Student: The target is KHG-KDPG bifunctional aldolase from Gloeobacterales, possibly one domain of it: MSHALCHRFIEHRLLAIVRADSAPAALAIGRAVVTGGFRLVEVTLTTPGAEQVVGELRGSGGEVLVGCGTVLTPEAARRAIGWGAHFVVSPHTDPEIIATAHQLGALAIGGALTPNEIVAAWQAGADLIKVFPVAQVGGLAYLKALRGPFPDLPLLPTGGIGEDDYLDYLAAGATAVGVGQALAPQGEVREGRWGTVAGRASDWVMRLAEGNGCLVPGERR

The starting nanobody is: QVQLQESGGGLVQAGGSLRLSCAASGSDFSDLTMGWYRQAPGKEREFVAAITDDGLTEYRDSVKGRFTISRDNAKNTVYLQMNSLKPEDTAVYYCAALDYSGTRYKIYWGQGTQVTVSS

A model of the two together, with the target as the first chain:
């Protein structure tokens, strides 16, 4: 059950984190990044109307996984999963949140920053470990250092990752990366530039896919 | 493996219309996200439009309202209807297919078709 959903993070590797000031904006961001090719979407519980947004994005085709972020309590996890979320994401590790998610058939992504916290999240049963906020502690160099003692743990670096470095994180051994404002900057969201957001999402997916050995005609880049 | 072949490019005067087609073979077309990209001389390839397997569409802001992407799953074909063409739309247009089934994202490209819009 949950192991099949964990496979989706290993295969798709790009998690869009949607935070917005309104449900219509959040839904538009989610649809834009999905149209651009993202298949993993997290809607933050700080987003107004998150229930509606999760429900509508769950109706998307192409086997999109939708989760909720900023899940701070077991009760919030129950609500989010009741809305149809496939996974929950916390900025910290609470073993009770993880157990609740698993009892309800959802993945749990536990937040951690330091080696002790990473080990605690893994021992509590987290399916992936969100390393957050990674940029503030050294970014790519920090992830590389963590990969020494933790070569096989499923790490999801998040915070400050963008166009210039998301592939570097993946190449350095991140299982997947969490990306938010760099994918959907507030200025574009406020102006309703959904085509720009979708195009950026498409470019990021295509750059990742080019690394996977896709067919490229001789004259094309 | 997915193979893509574009057609329908050509020379057109500003204000005119063209319809590009992209025929796909080698995979289940109904499961693919399809898109159009373009590359003008000396510029980087840029997103034009995409359509998901369930019909969600998005367009580059500069073409929204003028271009329409559509798909015909029975013919394994995606279309780009381009109206009100401008000289800045001049580019080689590439069809793309994003396959996210199986193990990892795979992207497939067509050979490209030239669109030239004269003033």
């Amino acid at each position: 059950m949950s192991h099949a959903l964990c496979h989706r993070f290993i295969e798709h590797r790009l998690l869009a984190i949607v935070r917005a000031d309104s449900a219509p904006a959040a839904l538009a961001i989610g649809r834009a990044v999905v149209t651009g090719g993202f298949r993993l979407v997290e809607v933050t519980l700080t987003t107004p109307g998150a229930e509606q947004v999760v429900g509508e994005l769950r109706g998307s085709g192409g086997e999109v996984l939708v989760g909720c972020g900023t899940v701070l309590t077991p009760e919030a996890a129950r609500r989010a999963i009741g809305w149809g979320a496939h996974f929950v994401v916390s900025p910290h590790t609470d073993p009770e949140i993880i157990a609740t998610a698993h009892q309800l058939g959802a993945l749990a992504i536990g937040g951690a920053l330091t080696p002790n916290e990473i080990v605690a999240a893994w021992q509590a049963g987290a399916d992936l470990i969100k390393v957050f906020p990674v940029a503030q502690v050294g970014g790519l160099a920090y992830l590389k250092a963590l990969r020494g003692p933790f070569p096989d743990l499923p790490l999801l670096p998040t915070g400050g990752i963008g166009e210039d470095d998301y592939l570097d994180y993946l190449a350095a051994g991140a299982t997947a990366v969490g990306v938010g404002q760099a994918l959907a900057p507030q200025g574009e969201v406020r102006e309703g530039r959904w085509g720009t957001v979708a195009g950026r999402a498409s470019d990021w997916v295509m750059r990742l896919a080019e690394g996977n050995g896709c067919l490229v005609p001789g004259e094309r880049r | 493996q997915v193979q893509l072949q574009e057609s329908g490019g050509g020379l057109v005067q500003a204000g005119g219309s063209l319809r590009l087609s992209c025929a796909a073979s080698g995979s289940d077309f109904s499961d693919l996200t399809m898109g159009w990209y373009r590359q003008a001389p000396g510029k980087e390839r840029e997103f034009v439009a995409a359509i998901t397997d369930d019909g969600l569409t998005e367009y580059r802001d500069s073409v929204k309202g003028r271009f329409t992407i559509s798909r015909d799953n029975a013919k394994n074909t995606v279309y780009l209807q381009m109206n009100s063409l401008k000289p800045e739309d001049t580019a080689v247009y590439y069809c793309a297919a994003l396959d996210y089934s199986g193990t990892r994202y795979k992207i497939y490209w067509g050979q490209g078709t030239q669109v030239t819009v004269s003033s």

Tutor: Every structure and every effect on binding discussed here is a computational prediction, not a measurement.

Student: Numbering sequentially along each chain, what does Lys106Phe in the binder's CDR3 do?

Tutor: Predicted binding is reduced. Lys106 only grazes the target's Ala209, yet with phenylalanine there the binder cannot be placed reliably. So slight a contact does not explain the loss. The starting design remains the reference, the best so far against which each mutant is compared.

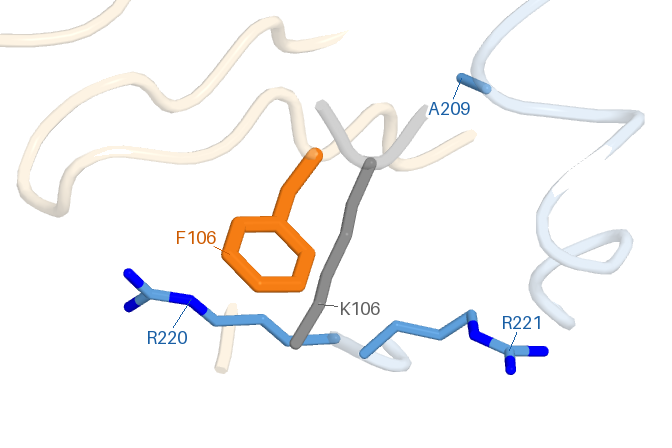
Lys106Phe with target Ala209, Arg220 and Arg221, showing the old side chain in gray, the new one in orange and target residues in blue. These views use one predicted model apiece and draw its polar contacts as dashes; the text counts only contacts that most of the models share.

Student: What about Glu58Asp/Gly102Ala?

Tutor: That mutant ranks far worse and is dropped. In CDR2, Glu58 lies against target Thr35, Trp194 and Ala198 and hydrogen-bonds to the backbone of Gly195, while Gly102 in CDR3 hardly meets target Glu11. Aspartate keeps the charge but is one carbon shorter, so it may not reach as well. However, the mutant has no dependable pose, and the two substitutions cannot be judged separately.

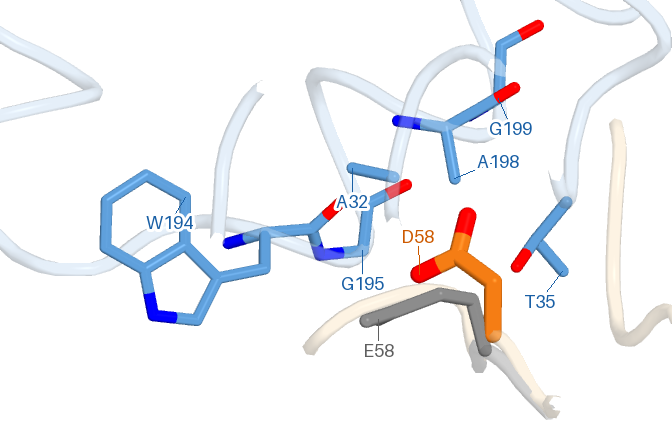
Glu58Asp laid onto the reference pose, with target Thr35, Trp194, Gly195 and Ala198.

Student: How does Leu56Ile/Tyr100Phe fare?

Tutor: It is predicted to be very damaging, so the reference stays. Leu56 in CDR2 rests on target Arg31. Tyr100 in CDR3 contacts target Arg39 and Gly62 and hydrogen-bonds to that arginine. Phenylalanine lacks tyrosine's hydroxyl, and isoleucine branches closer to the backbone than leucine. Either could matter, but the mutant's placement is too uncertain to tell.

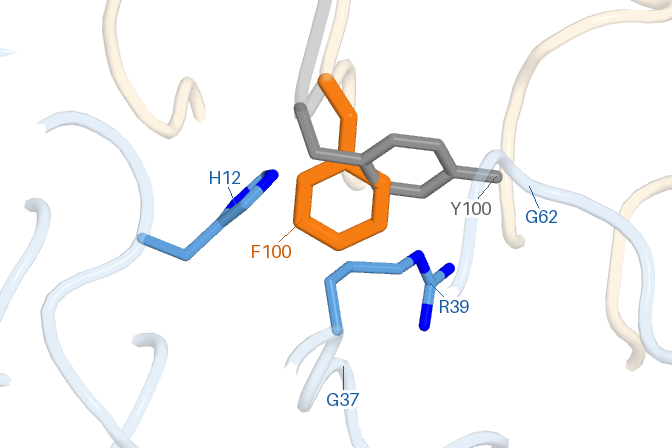
Tyr100Phe with target His12, Gly37, Arg39 and Gly62.

Student: And Glu58Tyr/Arg104Lys?

Tutor: Predicted binding is about unchanged, and the pair is not kept. Tyr58 preserves the packing against target Thr35, Trp194 and Ala198 and also lies against Ala32 and Gly195, without glutamate's hydrogen bond. In CDR3, Arg104 touches target Glu11 and Asn212 but sits near the like-charged Arg13, whereas Lys104 finds no steady partner.

The pose also shifts. Binder Ile107 gains contact with target Leu215, while binder Thr33 and Asp53 lose hydrogen bonds to target Arg39 and Gly62, and binder Phe47 leaves target Ser202. The gains and losses may cancel.

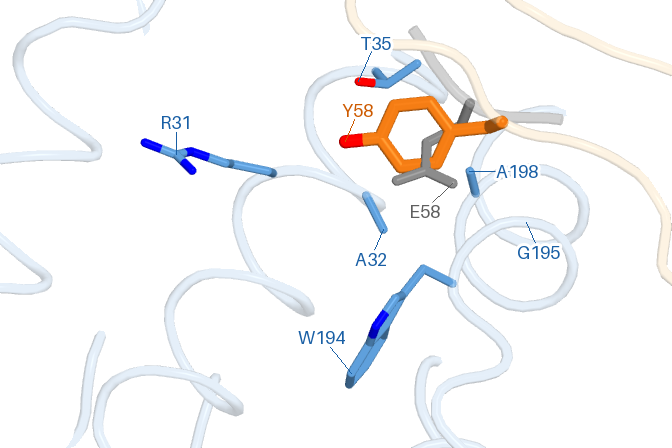
Glu58Tyr with target Ala32, Thr35, Trp194, Gly195 and Ala198.

Student: What happens with Leu56Gln?

Tutor: Predicted binding is greatly reduced, and leucine stays. Its nonpolar side chain can pack along the carbon stem of an arginine such as the target's Arg31. Glutamine's polar amide may suit that role poorly, though no trustworthy pose emerges to show it.

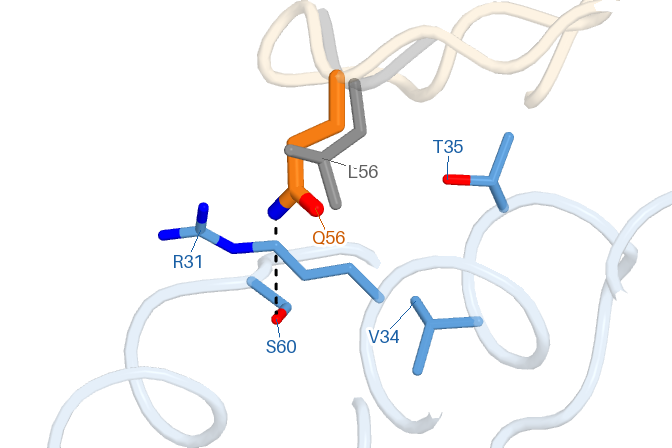
Leu56Gln with target Arg31, Val34, Thr35 and Ser60.

Student: And Thr52Asn, also in CDR2?

Tutor: This mutant ranks worse and is set aside. Thr52 sits against target Thr35, and with asparagine the binding arrangement becomes unclear. Both side chains are small and polar, so threonine's methyl group or branched shape may be what fits here.

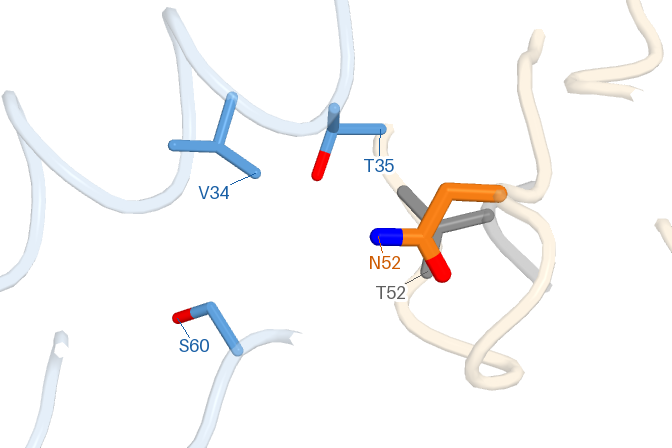
Thr52Asn with target Val34, Thr35 and Ser60.

Student: What does Thr103Glu in CDR3 do?

Tutor: It is predicted to be advantageous, and the mutant becomes the reference. Thr103 only brushes target Glu11, and Glu103 makes similarly faint contact with Ile10 and Glu11. Elsewhere, the binder's framework Tyr37 loses its packing against target Met206. These contacts do not explain why the added negative charge or length is favored.

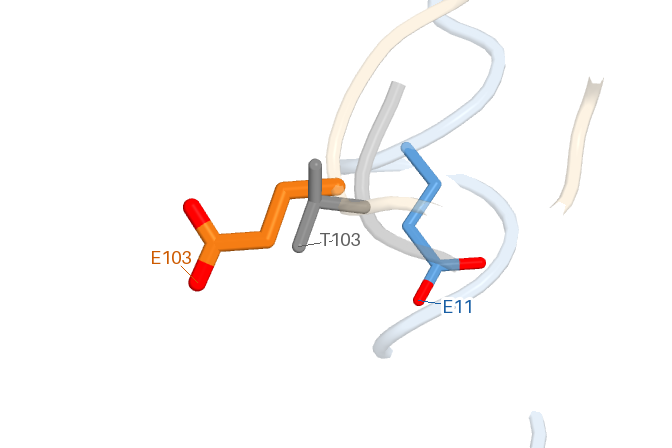
Thr103Glu with target Glu11.

Student: How does Leu56Tyr compare with that reference?

Tutor: It ranks worse, so leucine is retained. Tyr56 still rests on target Arg31, but binder Asp61 loses a hydrogen bond to the backbone of target Gly195. The larger ring gains no new partner and may subtly alter how the binder sits.

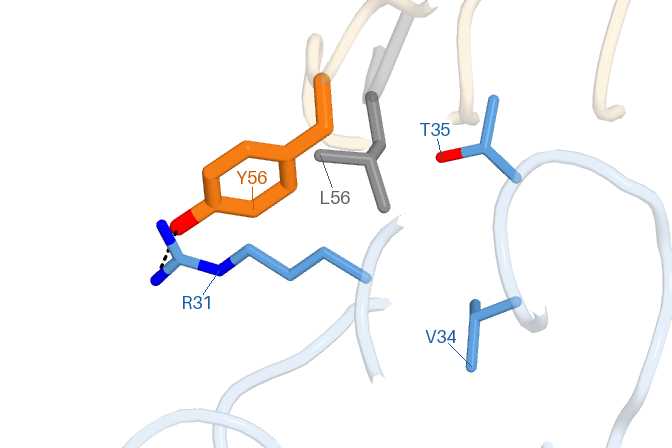
Leu56Tyr with target Arg31, Val34 and Thr35.

Student: What about Ala50Ser in CDR2?

Tutor: Predicted binding is sharply reduced, and the substitution is discarded. Ala50 makes only glancing contact with target Thr35, and the serine mutant has no well-defined placement. An added hydroxyl can be costly if it is shielded from water without a partner, but the contacts do not establish that here.

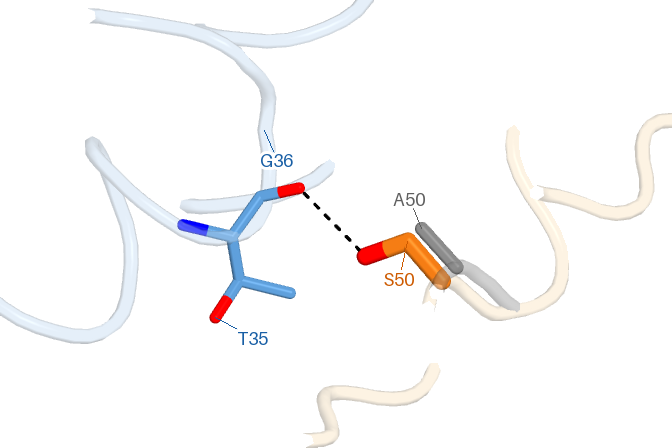
Ala50Ser with target Thr35 and Gly36.

Student: And Glu58Phe?

Tutor: That is predicted to be highly damaging. Glu58, which stays, lies against target Thr35, Trp194 and Ala198, whereas phenylalanine yields no reliable complex. Glutamate and tyrosine both combine reach with a polar tip, while aspartate is shorter and phenylalanine has no such tip. The site may want both features, although aspartate and tyrosine each come with a second substitution and on an earlier reference.

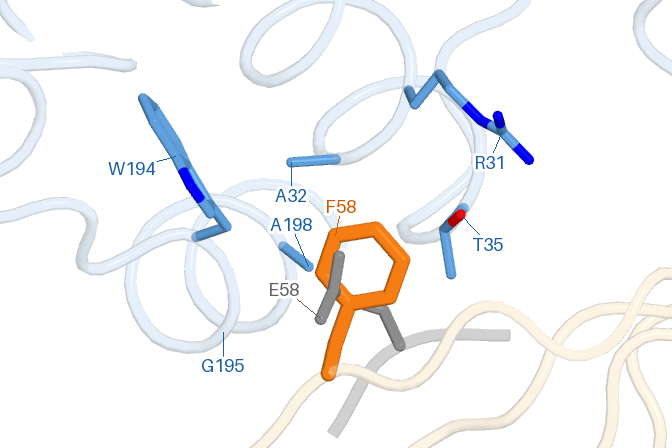
Glu58Phe with target Thr35, Trp194, Gly195 and Ala198.

Student: What comes of Tyr105Ile in CDR3?

Tutor: Predicted binding is greatly improved, making this the new reference, with Glu103 carried along. Tyr105 contacts target His12, Val205, Leu208 and Ala209. Ile105 keeps His12 and Ala209, and its backbone hydrogen-bonds to target Asn212. Meanwhile, binder Tyr100 loses its hydrogen bond to target Arg39. A compact hydrophobic side chain may fit this largely nonpolar helical surface more comfortably than a long aromatic one, even though it touches less of it.

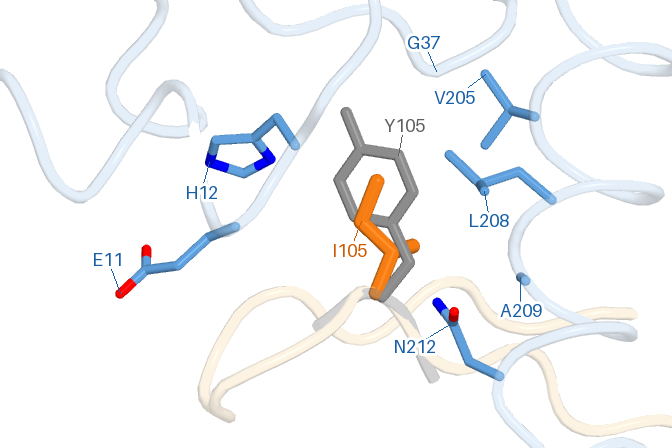
Tyr105Ile with target His12, Val205, Leu208, Ala209 and Asn212.

Student: How about Asp54Glu in CDR2?

Tutor: It is predicted to be tolerated, ranking about level with the reference, which stays as it is. Asp54 touches target Gly61 and hydrogen-bonds to its backbone. The longer Glu54 gives up that bond and lies against both Ser60 and Gly61, which suggests that this particular bond is dispensable.

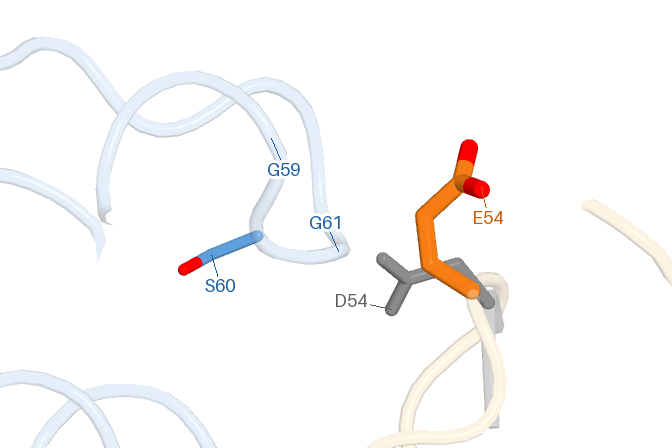
Asp54Glu with target Gly59, Ser60 and Gly61.

Student: What does Leu56Ile/Ile105Thr give?

Tutor: It ranks far worse and is not adopted. In this reference, Leu56 only skims target Arg31, Val34, Thr35 and Ser60, and Ile56 skims just Thr35 and Ser60. Thr105 keeps the backbone bond to target Asn212 but trades packing against His12 and Ala209 for a hydrogen bond to His12. Binder Asp61 also loses its packing against target Gly195.

A polar contact may be a poor replacement for nonpolar packing at position 105. Still, Leu56Ile appears in an earlier mutant that also ranks far worse, so it could be responsible too.

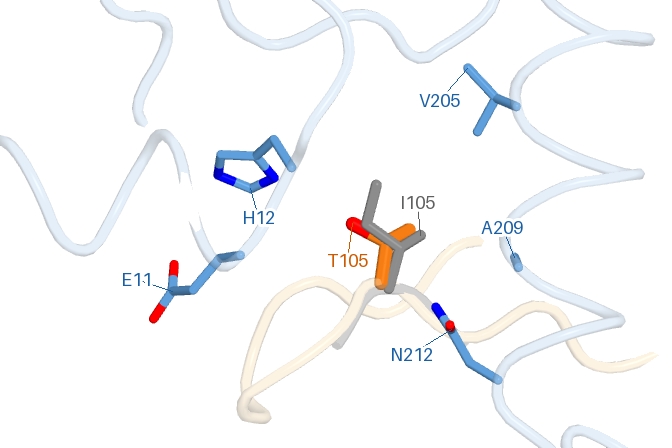
Ile105Thr with target His12, Val205, Ala209 and Asn212.

Student: And Leu98Asp/Ile105Leu, both in CDR3?

Tutor: Predicted binding is much reduced, and the reference holds. Leu98 lies against target Val205, and Ile105 against His12 and Ala209, but the mutant cannot be positioned with confidence. Putting a charge beside a valine is plausibly costly, because the carboxylate would shed water without gaining a partner. Leucine also changes the branching at position 105, and its effect is not isolated.

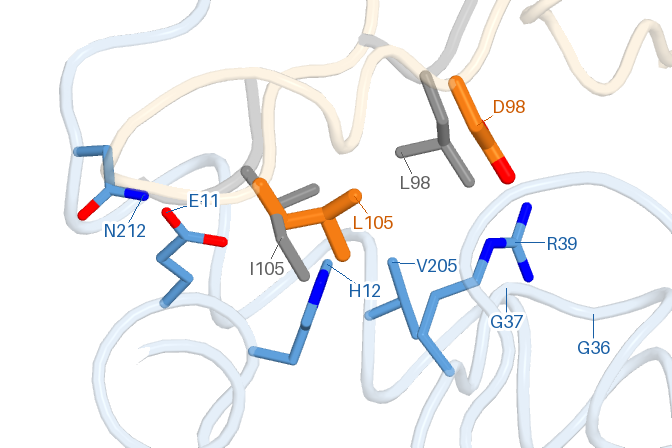
Leu98Asp/Ile105Leu with target His12, Gly37, Val205 and Asn212.

Student: What about Asp54Ser/Ile107Gly?

Tutor: Predicted binding is improved, and both substitutions enter the reference. Ser54 hydrogen-bonds to the target backbone at Ser60, where Asp54 uses Gly61. In CDR3, Ile107 packs against target Met206, Ala209 and Glu210, while Gly107 only lightly meets Met206, Ala209, Cys214 and Leu215.

Elsewhere, binder Tyr37 gains hydrogen bonds to the side chain and backbone of target Asp203, and binder Leu98 gains packing against target Met206. Removing the side chain at 107 may let these residues settle against the helix, but neither substitution can be credited alone.

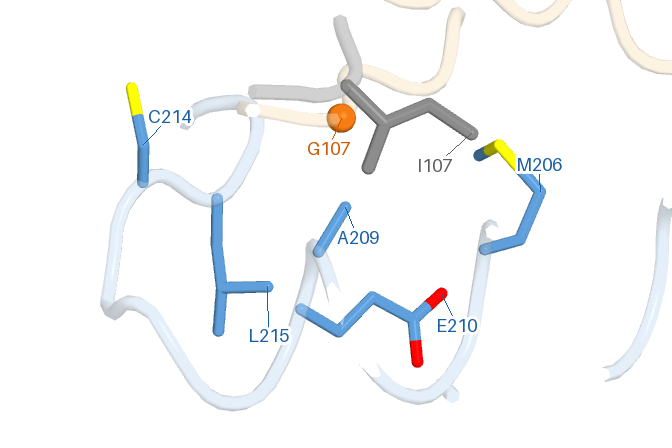
Ile107Gly with target Met206, Ala209, Glu210, Cys214 and Leu215.

Student: Which design is best overall?

Tutor: The one carrying Asp54Ser/Thr103Glu/Tyr105Ile/Ile107Gly. It ranks far better than the start, and its interface is predicted with confidence. Its sequence is: QVQLQESGGGLVQAGGSLRLSCAASGSDFSDLTMGWYRQAPGKEREFVAAITDSGLTEYRDSVKGRFTISRDNAKNTVYLQMNSLKPEDTAVYYCAALDYSGERIKGYWGQGTQVTVSS

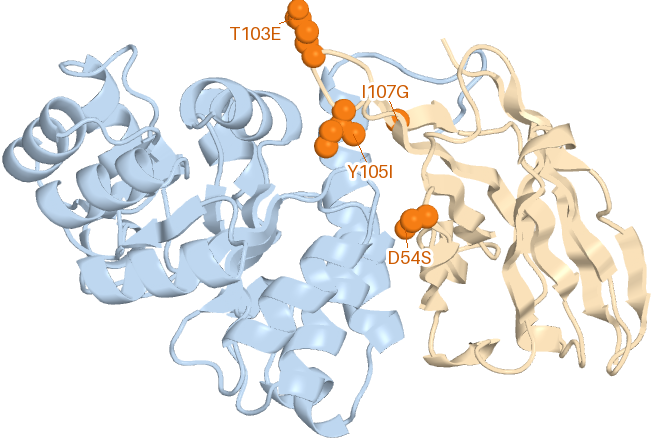
The whole final complex, with the target in pale blue, the binder in pale orange and the side chains that differ from the start as orange spheres.

Student: So what does this target want from a binder?

Tutor: The predictions favor aliphatic CDR3 side chains against the target's helices. In the final design, Ile105 meets target His12 and Val205 and bonds through its backbone to Asn212, while Leu98 covers target Val205 and Met206. The aromatic Tyr100 lies against target His12, Gly37 and Arg39. Glutamate is favored at binder position 103 for unclear reasons, and glycine at 107 is favored together with serine at 54.

In CDR2, they favor keeping the small Ala50, Thr52 against target Thr35, leucine at 56, and a long, polar-tipped side chain at 58 across target Thr35, Trp194 and Ala198. In CDR1, Thr33 hydrogen-bonds to target Arg39.

The framework also takes part, though no mutant tests it. Its Tyr37 hydrogen-bonds to target Ser202 and Asp203, and its Asp61 to target Gly195 and Thr196. The binder's Phe47 covers target Ala198, Gly199 and Ser202, and its Trp109 covers Met206 and Val216.

On the binder, the predictions argue against serine at 50, asparagine at 52, glutamine or tyrosine at 56, and phenylalanine at 58 or 106. Polar or charged side chains at 98 and 105 also look unfavorable, though that evidence comes only from paired substitutions.